The target is small ribosomal subunit protein uS11 from Candidatus Hepatoplasma crinochetorum.

Target sequence: MAQAKKVTKRKKVKKNIPSAIANIHSTFNNTIITITDAKGDTICWSSAGAIGFKGAKKSTPYAAQLVAQAVTKSAIDNGVKTISIRIKGVGPGKDSALRQFQASNIEVSDIKNVTPIPHNGVKKPKKFRRR

Starting antibody Fv, with heavy and light chains each numbered sequentially: VH: QVQLVQSGAEVKKPGSSVKVSCKASGYNFNFKATHWVRQAPGQGLEWIGYIVPIVSHTEYNQKFKDKATITADESTNTAYMELSSLRSEDTAVYYCARQEEAFDYWGQGTLVTVSS VL: DIQMTQSPSTLSASVGDRVTITCSASSSISELHWYQQKPGKAPKLLIYTVSNLESGVPARFSGSGSGTEFTLTISSLQPDDFATYYCHQDDEEPWTFGQGTKVEVK

This is the structural model for those sequences.
């Protein structure tokens, strides 16, 4: 299915949004990351395709790393200080995206896997982080 | 509204370098890949490479890896391509283009002529 | 590298003709685009991802194909359609273009 052409408007300085939710949607073919406020309104988003990756490169851990880096920079520009991470899907990019967020200058408050969960899908928040 | 405006034509001697600019407006330049494509006189199109400014990510056609250097300035919404060690076969029109699903907006082109 | 081969290289046609241009890839691809170029101008996107018509492009243009074989069709050629047409794959780097098909007045 061909995607309608996306028009990404230039981000402008927004209200200070100290806490946000990072939604990582990782499939075998792509990684999409959306940063929302507590109400669920989108602050910024990106994907492997939006960054310019095509074909097999969209499914790489490296593409996912760059998507996370891009949205982190945009979130920080919007005043975000802390994110809660929600992970959906089983694709290869989820761990790379997660590691990029944890390595960034943004506080990660908790991490939840929201993929339909077996009874043993316990989340384990990271206790140690260096910014 | 979306617009890519390139720097003017250049005439250069073999062995020198040239830096072509591509100023973007009307969209979020920093989040979009900006590509460079060349067209020698009477010839088809060749992809050179691209940059995604917000993460400073570049990819190059291996053919141009030692010829072209692509950079961007986020504050001026401008992409640059520098061509080094110019030879007569580098004579071409050089285009910048924005990537969505495909190259939906192109600059007007910059003719680079390399002659003795 | 994926080679893109267009056929024919040159096509003479009259206004009103149905024009078909083919593009063959040396290996299977799913990301194929079509551009129109007039002398002294930058290429213009017509069709993206095989069959999607770019905004502002007349409905007489259409694209189809899969695997290694793709076509651009102009259902009824208009005076504005005399130009060179390029196919373009961005499935695998380096991204490559076909050599072009020049559609000229008969």
């Amino acid at each position: 299915m061909a995607q309608a052409k996306k028009v990404t408007k230039r981000k402008k300085v927004k209200k200070n949004i100290p806490s946000a939710i990072a939604n990582i949607h990782s499939t075998f073919n792509n990684t999409i990351i959306t940063i929302t406020d507590a109400k669920g309104d989108t602050i910024c988003w990106s994907s492997a395709g939006a960054i310019g990756f095509k074909g097999a490169k969209k499914s790489t851990p490296y593409a996912a790393q760059l998507v996370a880096q891009a949205v982190t920079k945009s979130a920080i520009d919007n005043g975000v200080k802390t994110i809660s991470i929600r992970i959906k899907g089983v694709g290869p990019g989820k761990d790379s995206a997660l590691r990029q967020f944890q390595a960034s200058n943004i506080e990660v408050s908790d991490i939840k896997n929201v993929t339909p969960i077996p009874h043993n899908g316990v989340k384990k928040p990271k206790k140690f982080r260096r910014r | 509204q979306v617009q890519l405006v390139q720097s003017g034509a250049e005439v250069k001697k073999p062995g020198s370098s040239v830096k072509v600019s591509c100023k973007a407006s009307g969209y979020n330049f920093n989040f979009k890949a900006t590509h460079w494509v060349r067209q020698a006189p009477g010839q088809g199109l060749e992809w050179i490479g691209y940059i995604v400014p917000i993460v400073s990510h570049t990819e190059y056609n291996q053919k141009f890896k030692d010829k072209a250097t692509i950079t961007a300035d986020e504050s001026t919404n401008t992409a640059y391509m520098e061509l080094s060690s110019l030879r007569s076969e580098d004579t071409a029109v050089y285009y910048c283009a924005r990537q969505e699903e495909a190259f939906d907006y192109w600059g007007q082109g910059t003719l680079v002529t390399v002659s003795s | 590298d994926i080679q893109m081969t267009q056929s024919p290289s040159t096509l003479s046609a009259s206004v009103g003709d149905r024009v078909t241009i083919t593009c063959s890839a040396s290996s299977s691809i799913s990301e194929l685009h079509w551009y129109q170029q007039k002398p002294g101008k930058a290429p213009k996107l017509l069709i993206y991802t095989v069959s999607n018509l770019e905004s502002g492009v007349p409905a007489r243009f259409s694209g189809s194909g899969s695997g290694t074989e793709f076509t651009l069709t102009i259902s009824s050629l208009q005076p504005d359609d005399f130009a060179t047409y390029y196919c373009h794959q961005d499935d695998e780097e380096p991204w490559t273009f076909g050599q072009g098909t020049k559609v000229e007045v008969k």

All structures and binding outcomes here are predictions, with no experimental measurements behind them.

Heavy I54Y, in CDR-H2, is predicted to bind worse than the starting design, which remains the baseline. Isoleucine packs against A70 and K73 on a target helix. Tyrosine keeps those contacts and adds hydrogen bonds to the backbone of target K73 and S74, but the pose shifts. The larger ring may fit only by moving the antibody.

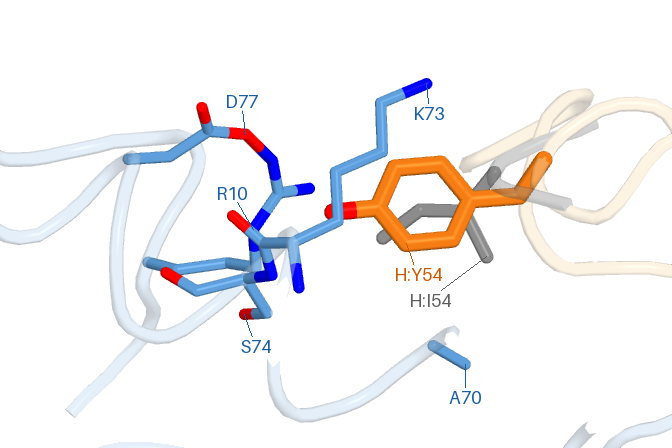
Heavy I54Y near target A70, K73 and S74, with the old side chain gray, the new one orange and target residues blue. In every panel, a dashed line is a polar contact in that particular model; the text goes by what most predictions agree on, which may be fewer bonds.

Heavy K32L/A33S with light E54Y is expected to be a much weaker binder. In CDR-H1, heavy L32 grazes target A50, where lysine had no stable contact, and heavy S33 adds a faint touch of A50 to alanine's light contact with target I51 and G52. Light 54, in CDR-L2, has no lasting contact either way. The antibody shifts, separating heavy V55 from target L66 and heavy Q99 from target G52. No single mutation can be blamed.

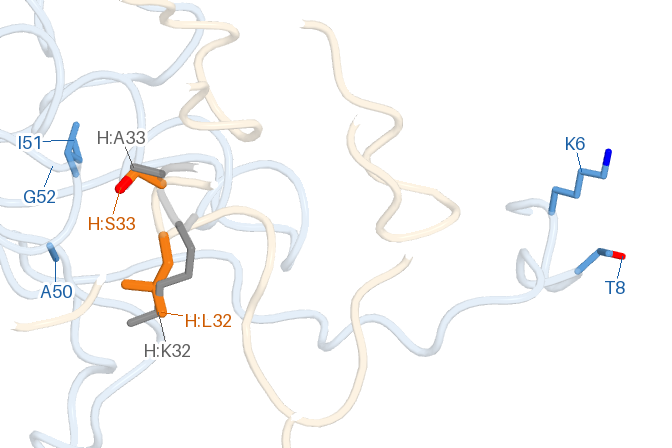
Heavy K32L/A33S near target A50, I51 and G52.

Predicted affinity is lower for heavy F31V. The CDR-H1 phenylalanine rests on target A70 and S74, whereas valine only brushes target A50 and S74, and the pose changes. Small helix residues leave room for a broad ring, and valine is probably too short to fill it.

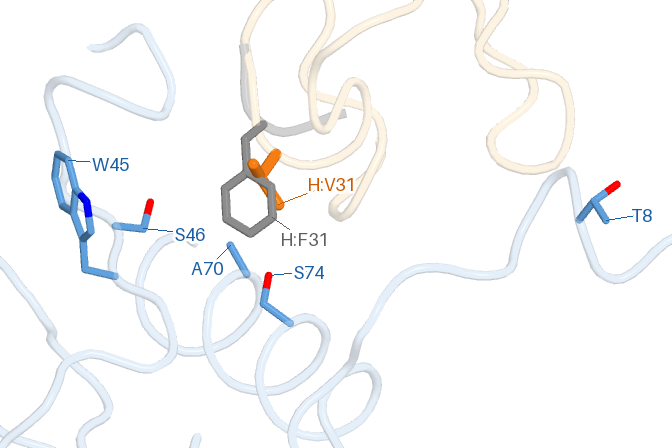
Heavy F31V with target W45, S46, A70 and S74.

Light D90W, in CDR-L3, underperforms badly in silico. Aspartate lies against target K54 and forms a salt bridge with it. The mutant cannot be placed reliably on the target, so its contacts are unknown. Tryptophan may simply be too bulky beside this lysine.

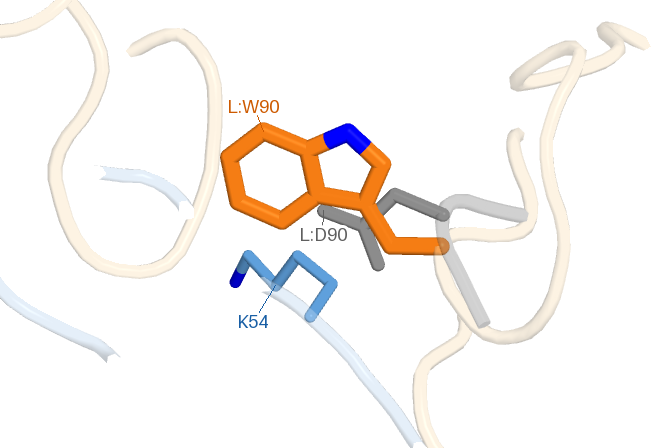
Light D90W near target K54, with the mutant laid onto the baseline's pose.

Heavy Y27H/N28G with light D90F is predicted to bind far worse. In CDR-H1, heavy 27 makes no stable contact before or after, and glycine at heavy 28 loses a marginal touch of target K9. Light F90 still packs on target K54, without the salt bridge. As the pose moves, heavy H57 loses its packing on target Y62, heavy E59 its salt bridge to target K57, and heavy Q99 its contact with target G52. Bulk at light 90 is again a suspect, though this mutant does not isolate it.

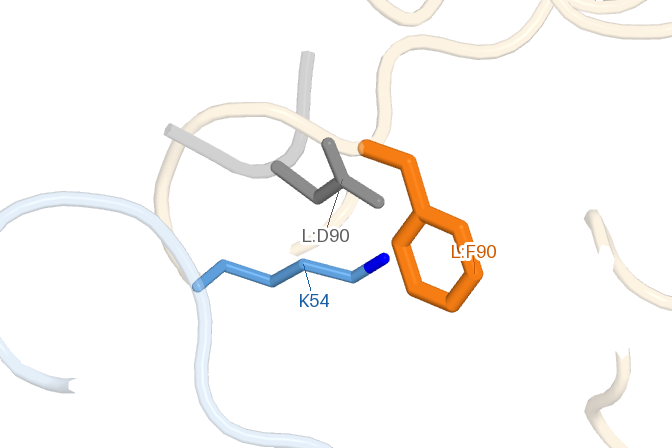
Light D90F beside target K54.

Light E93A is expected to hurt binding. This CDR-L3 glutamate packs against target K57 and pairs with its positive charge, while alanine hardly reaches it. The hydrogen bond from heavy H57 to target Y62 also disappears. A long acidic side chain seems useful here.

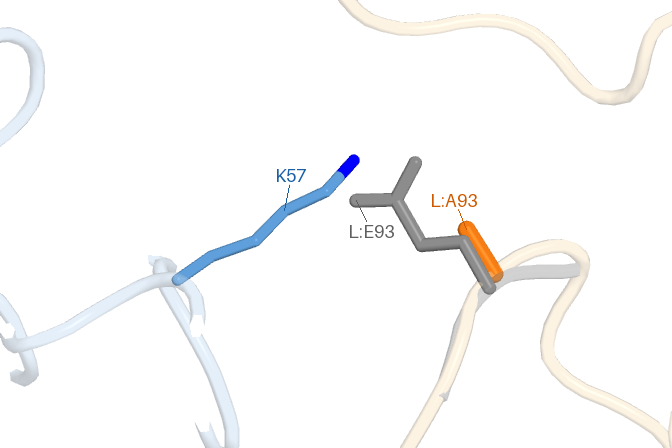
Light E93A beside target K57.

Light W95F, also in CDR-L3, is predicted to be a weaker binder. Both rings pack on target K54, but with phenylalanine the pose shifts and heavy Q99 comes away from target G52. The larger indole may help seat the target loop that carries both residues.

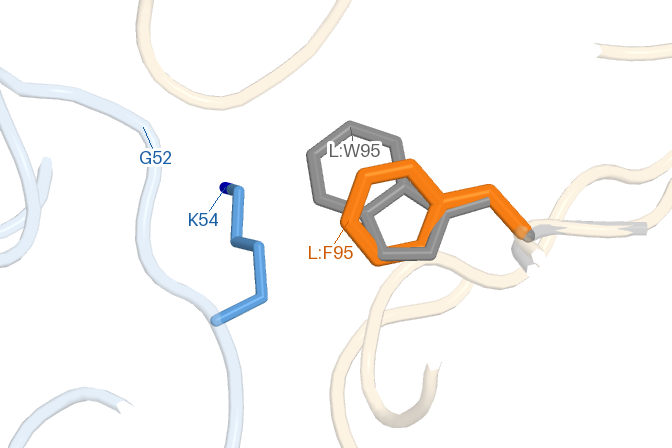
Light W95F near target G52 and K54, with the old binder laid onto the new pose.

Heavy E100L, in CDR-H3, underperforms the baseline in silico. Glutamate and leucine each make only glancing contact with target K54, so the contacts do not explain the result. Removing a negative charge near a lysine-rich target is one possible cause.

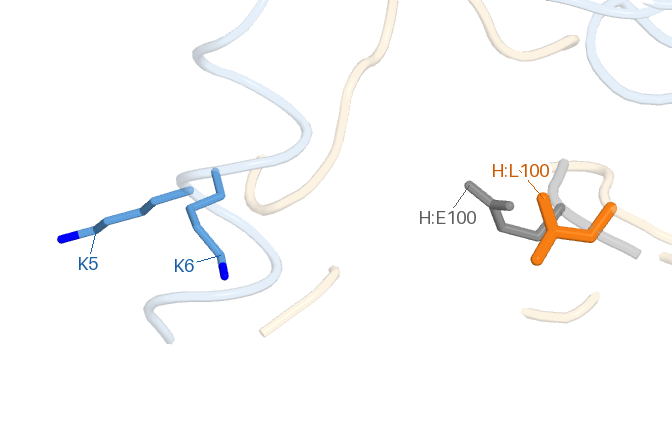
Heavy E100L with target K5 and K6.

Heavy H57Y/Q99I/E100D is predicted to bind better and becomes the baseline. In CDR-H2, heavy Y57 keeps histidine's packing on target F53, Y62 and L66, while its hydrogen bond goes to target K57 instead of Y62. In CDR-H3, heavy I99 extends glutamine's packing on target G52 to K54, and heavy D100 turns a faint contact with K54 into a backbone hydrogen bond.

The pose adjusts, and CDR-H1 engages more closely: heavy F31 reaches target V71, heavy K32 hydrogen-bonds to the backbone of target A50, and heavy A33 pairs backbone to backbone with target I51. A better overall fit is plausible, but the credit cannot be divided among the mutations.

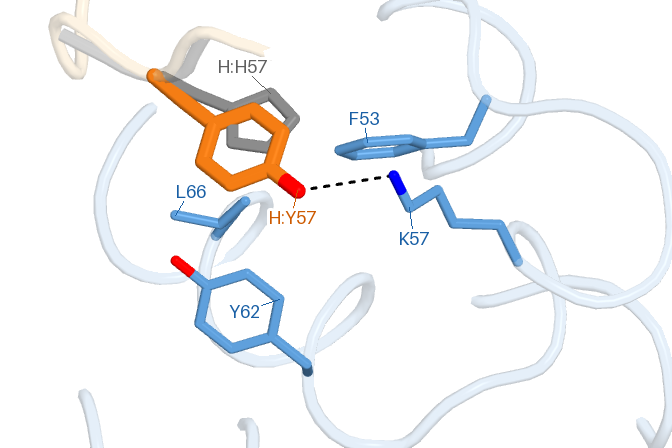
Heavy H57Y among target F53, K57, Y62 and L66.

Predicted affinity is higher with light D90T, which is carried forward. Threonine gives up the salt bridge to target K54 but keeps the packing, and light E31 in CDR-L1 gains a hydrogen bond to the backbone of target G55. On this baseline the charge pair is dispensable. A small polar side chain may be enough to let the target loop settle.

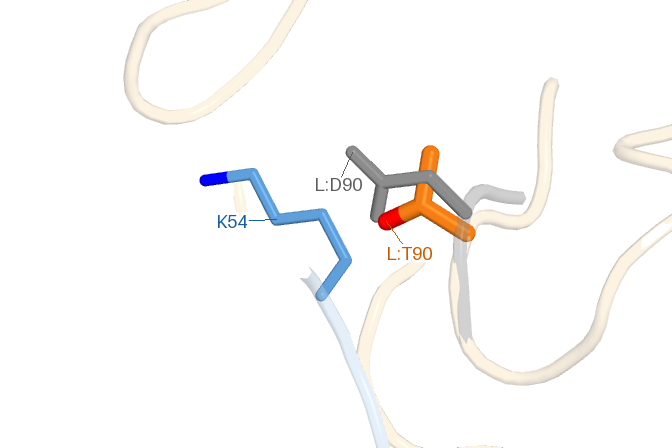
Light D90T beside target K54.

Heavy V55I, in CDR-H2, outperforms the baseline in silico and replaces it. Valine at this stage covers target Q69 and A70, and isoleucine reaches L66 as well. Heavy V52 gains packing on target F53, although heavy I54 loses a backbone hydrogen bond to target K73. The extra carbon probably fills out the hydrophobic contact along the helix.

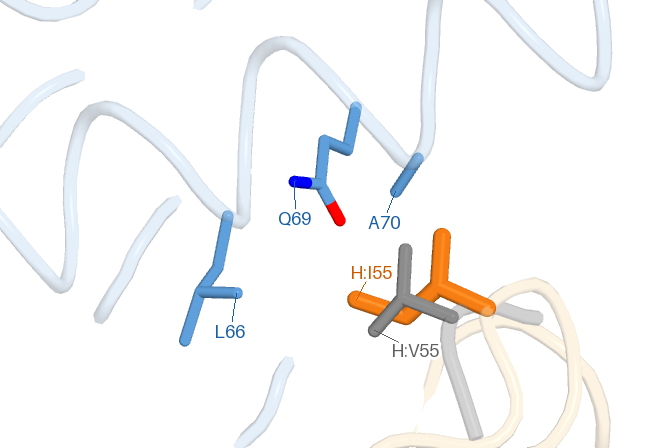
Heavy V55I against target L66, Q69 and A70.

Heavy K32N with light T90D/E93Y is expected to hurt binding severely. Heavy N32 only skims target A50, where lysine bonded to the backbone. Light D90 restores the salt bridge to target K54, while light Y93 trades the one to target K57 for packing alone. The pose shifts, heavy A33 loses its backbone pairing with target I51, and heavy Y50 loses both its packing on target F53 and its hydrogen bond to target K57. The separate D90T and E93A results suggest that both light mutations contribute, while heavy K32N is untested alone.

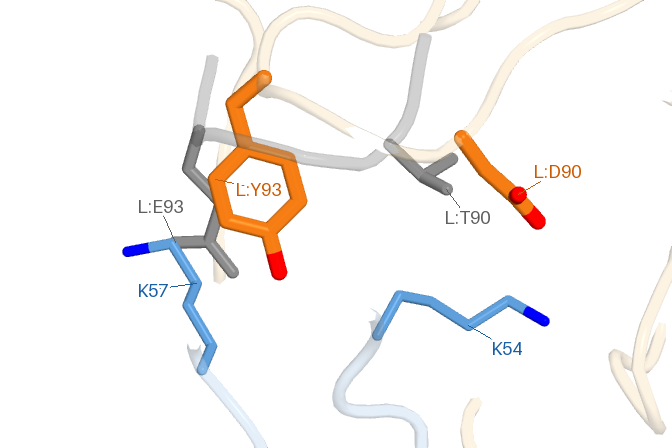
Light T90D/E93Y with target K54 and K57.

Light T90I is predicted to bind much worse. Isoleucine packs on target K54 as threonine does, yet nearby contacts give way: heavy V52 leaves target F53, heavy E101 loses its backbone hydrogen bond to target K54, and light E31 loses its bond to target G55. Both side chains are beta-branched, so the extra size or the missing hydroxyl is the likely cause. This agrees with the poor showing of tryptophan and phenylalanine here.

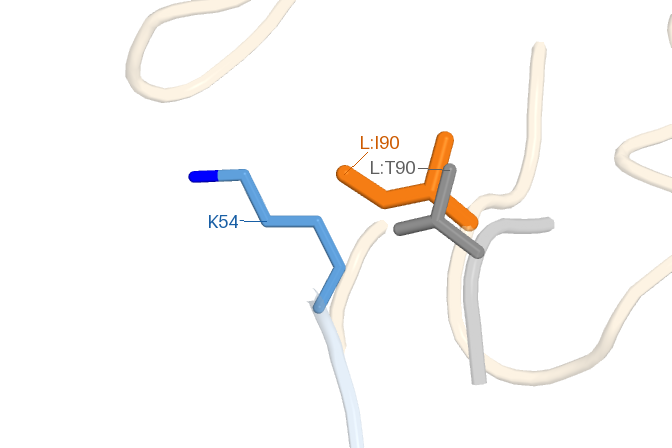
Light T90I beside target K54.

For heavy Y57D, predicted affinity is far lower. Tyrosine spans target F53, K57, Y62 and L66 and hydrogen-bonds to K57. Aspartate retains only the packing on L66, with a hydrogen bond to Y62. Light E31 gains contact with target K54, but heavy V52 loses target F53. This largely hydrophobic patch appears to need a ring, which histidine and tyrosine both supply.

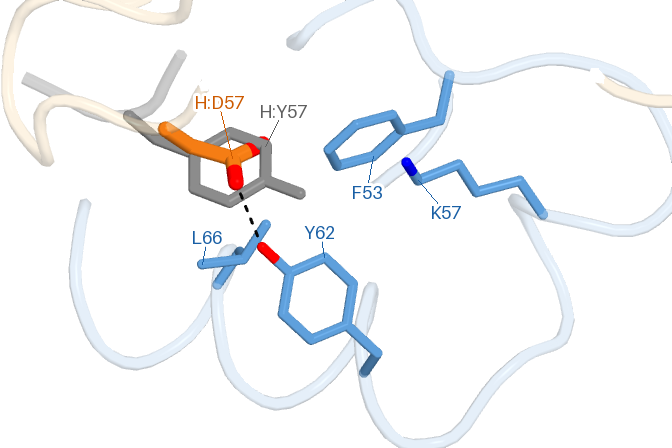
Heavy Y57D among target F53, K57, Y62 and L66.

Heavy I99L is expected to be a far weaker binder. Leucine packs on target G52 and K54 just as isoleucine does, but the pose moves. Heavy K32 and A33 lose their hydrogen bonds to the backbone of target A50 and I51, and heavy Y50 leaves target F53. A new salt bridge from light E31 to target K54 does not compensate. Isoleucine's branch close to the backbone may set a fit that its isomer cannot reproduce.

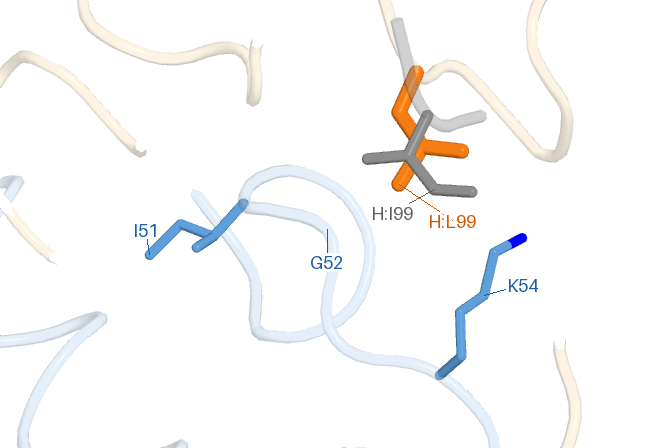
Heavy I99L near target I51, G52 and K54.

The best design carries heavy V55I/H57Y/Q99I/E100D and light D90T. It has a confidently modelled interface and is predicted to bind far better than the start.

Final sequence: VH: QVQLVQSGAEVKKPGSSVKVSCKASGYNFNFKATHWVRQAPGQGLEWIGYIVPIISYTEYNQKFKDKATITADESTNTAYMELSSLRSEDTAVYYCARIDEAFDYWGQGTLVTVSS VL: DIQMTQSPSTLSASVGDRVTITCSASSSISELHWYQQKPGKAPKLLIYTVSNLESGVPARFSGSGSGTEFTLTISSLQPDDFATYYCHQTDEEPWTFGQGTKVEVK

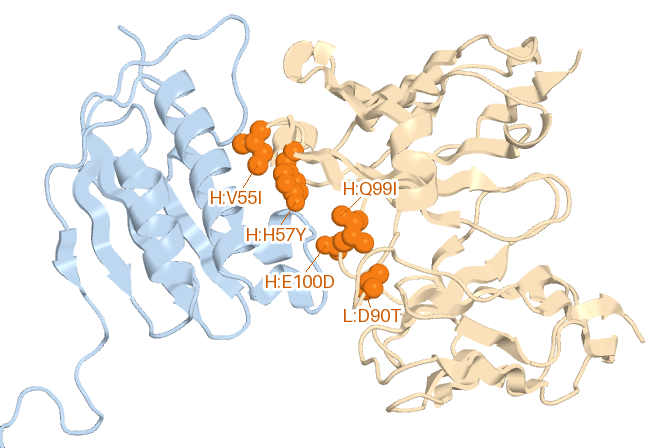
The whole final complex, with the target pale blue, the binder pale orange and side chains that differ from the start as orange spheres.

Against the target's helical surface from L66 to S74, the predictions favor well-sized hydrophobic side chains: a phenylalanine ring at heavy 31 and isoleucines at heavy 54 and 55. The patch formed by target F53, Y62 and L66 calls for a ring at heavy 57, tyrosine in the best design. Target K57 is best met by an acid at light 93, alongside the salt bridge from heavy E59 and hydrogen bonds from heavy Y50 and Y57.

Around the target's G52–G55 loop, the predictions favor precise shape: isoleucine at heavy 99, tryptophan at light 95 and a small polar residue, preferably threonine, at light 90. Hydrogen bonds involving the backbone support this region, linking heavy K32 and A33 to target A50 and I51, heavy D100 and E101 to target K54, and light E31 to target G55.

The changes to avoid, by these predictions, are large or hydrophobic residues at light 90, smaller side chains at heavy 31, heavy 57 or light 95, tyrosine at heavy 54, leucine at heavy 99 or 100, and loss of the acid at light 93. An added salt bridge or hydrogen bond is not expected to pay off if it unsettles the surrounding fit.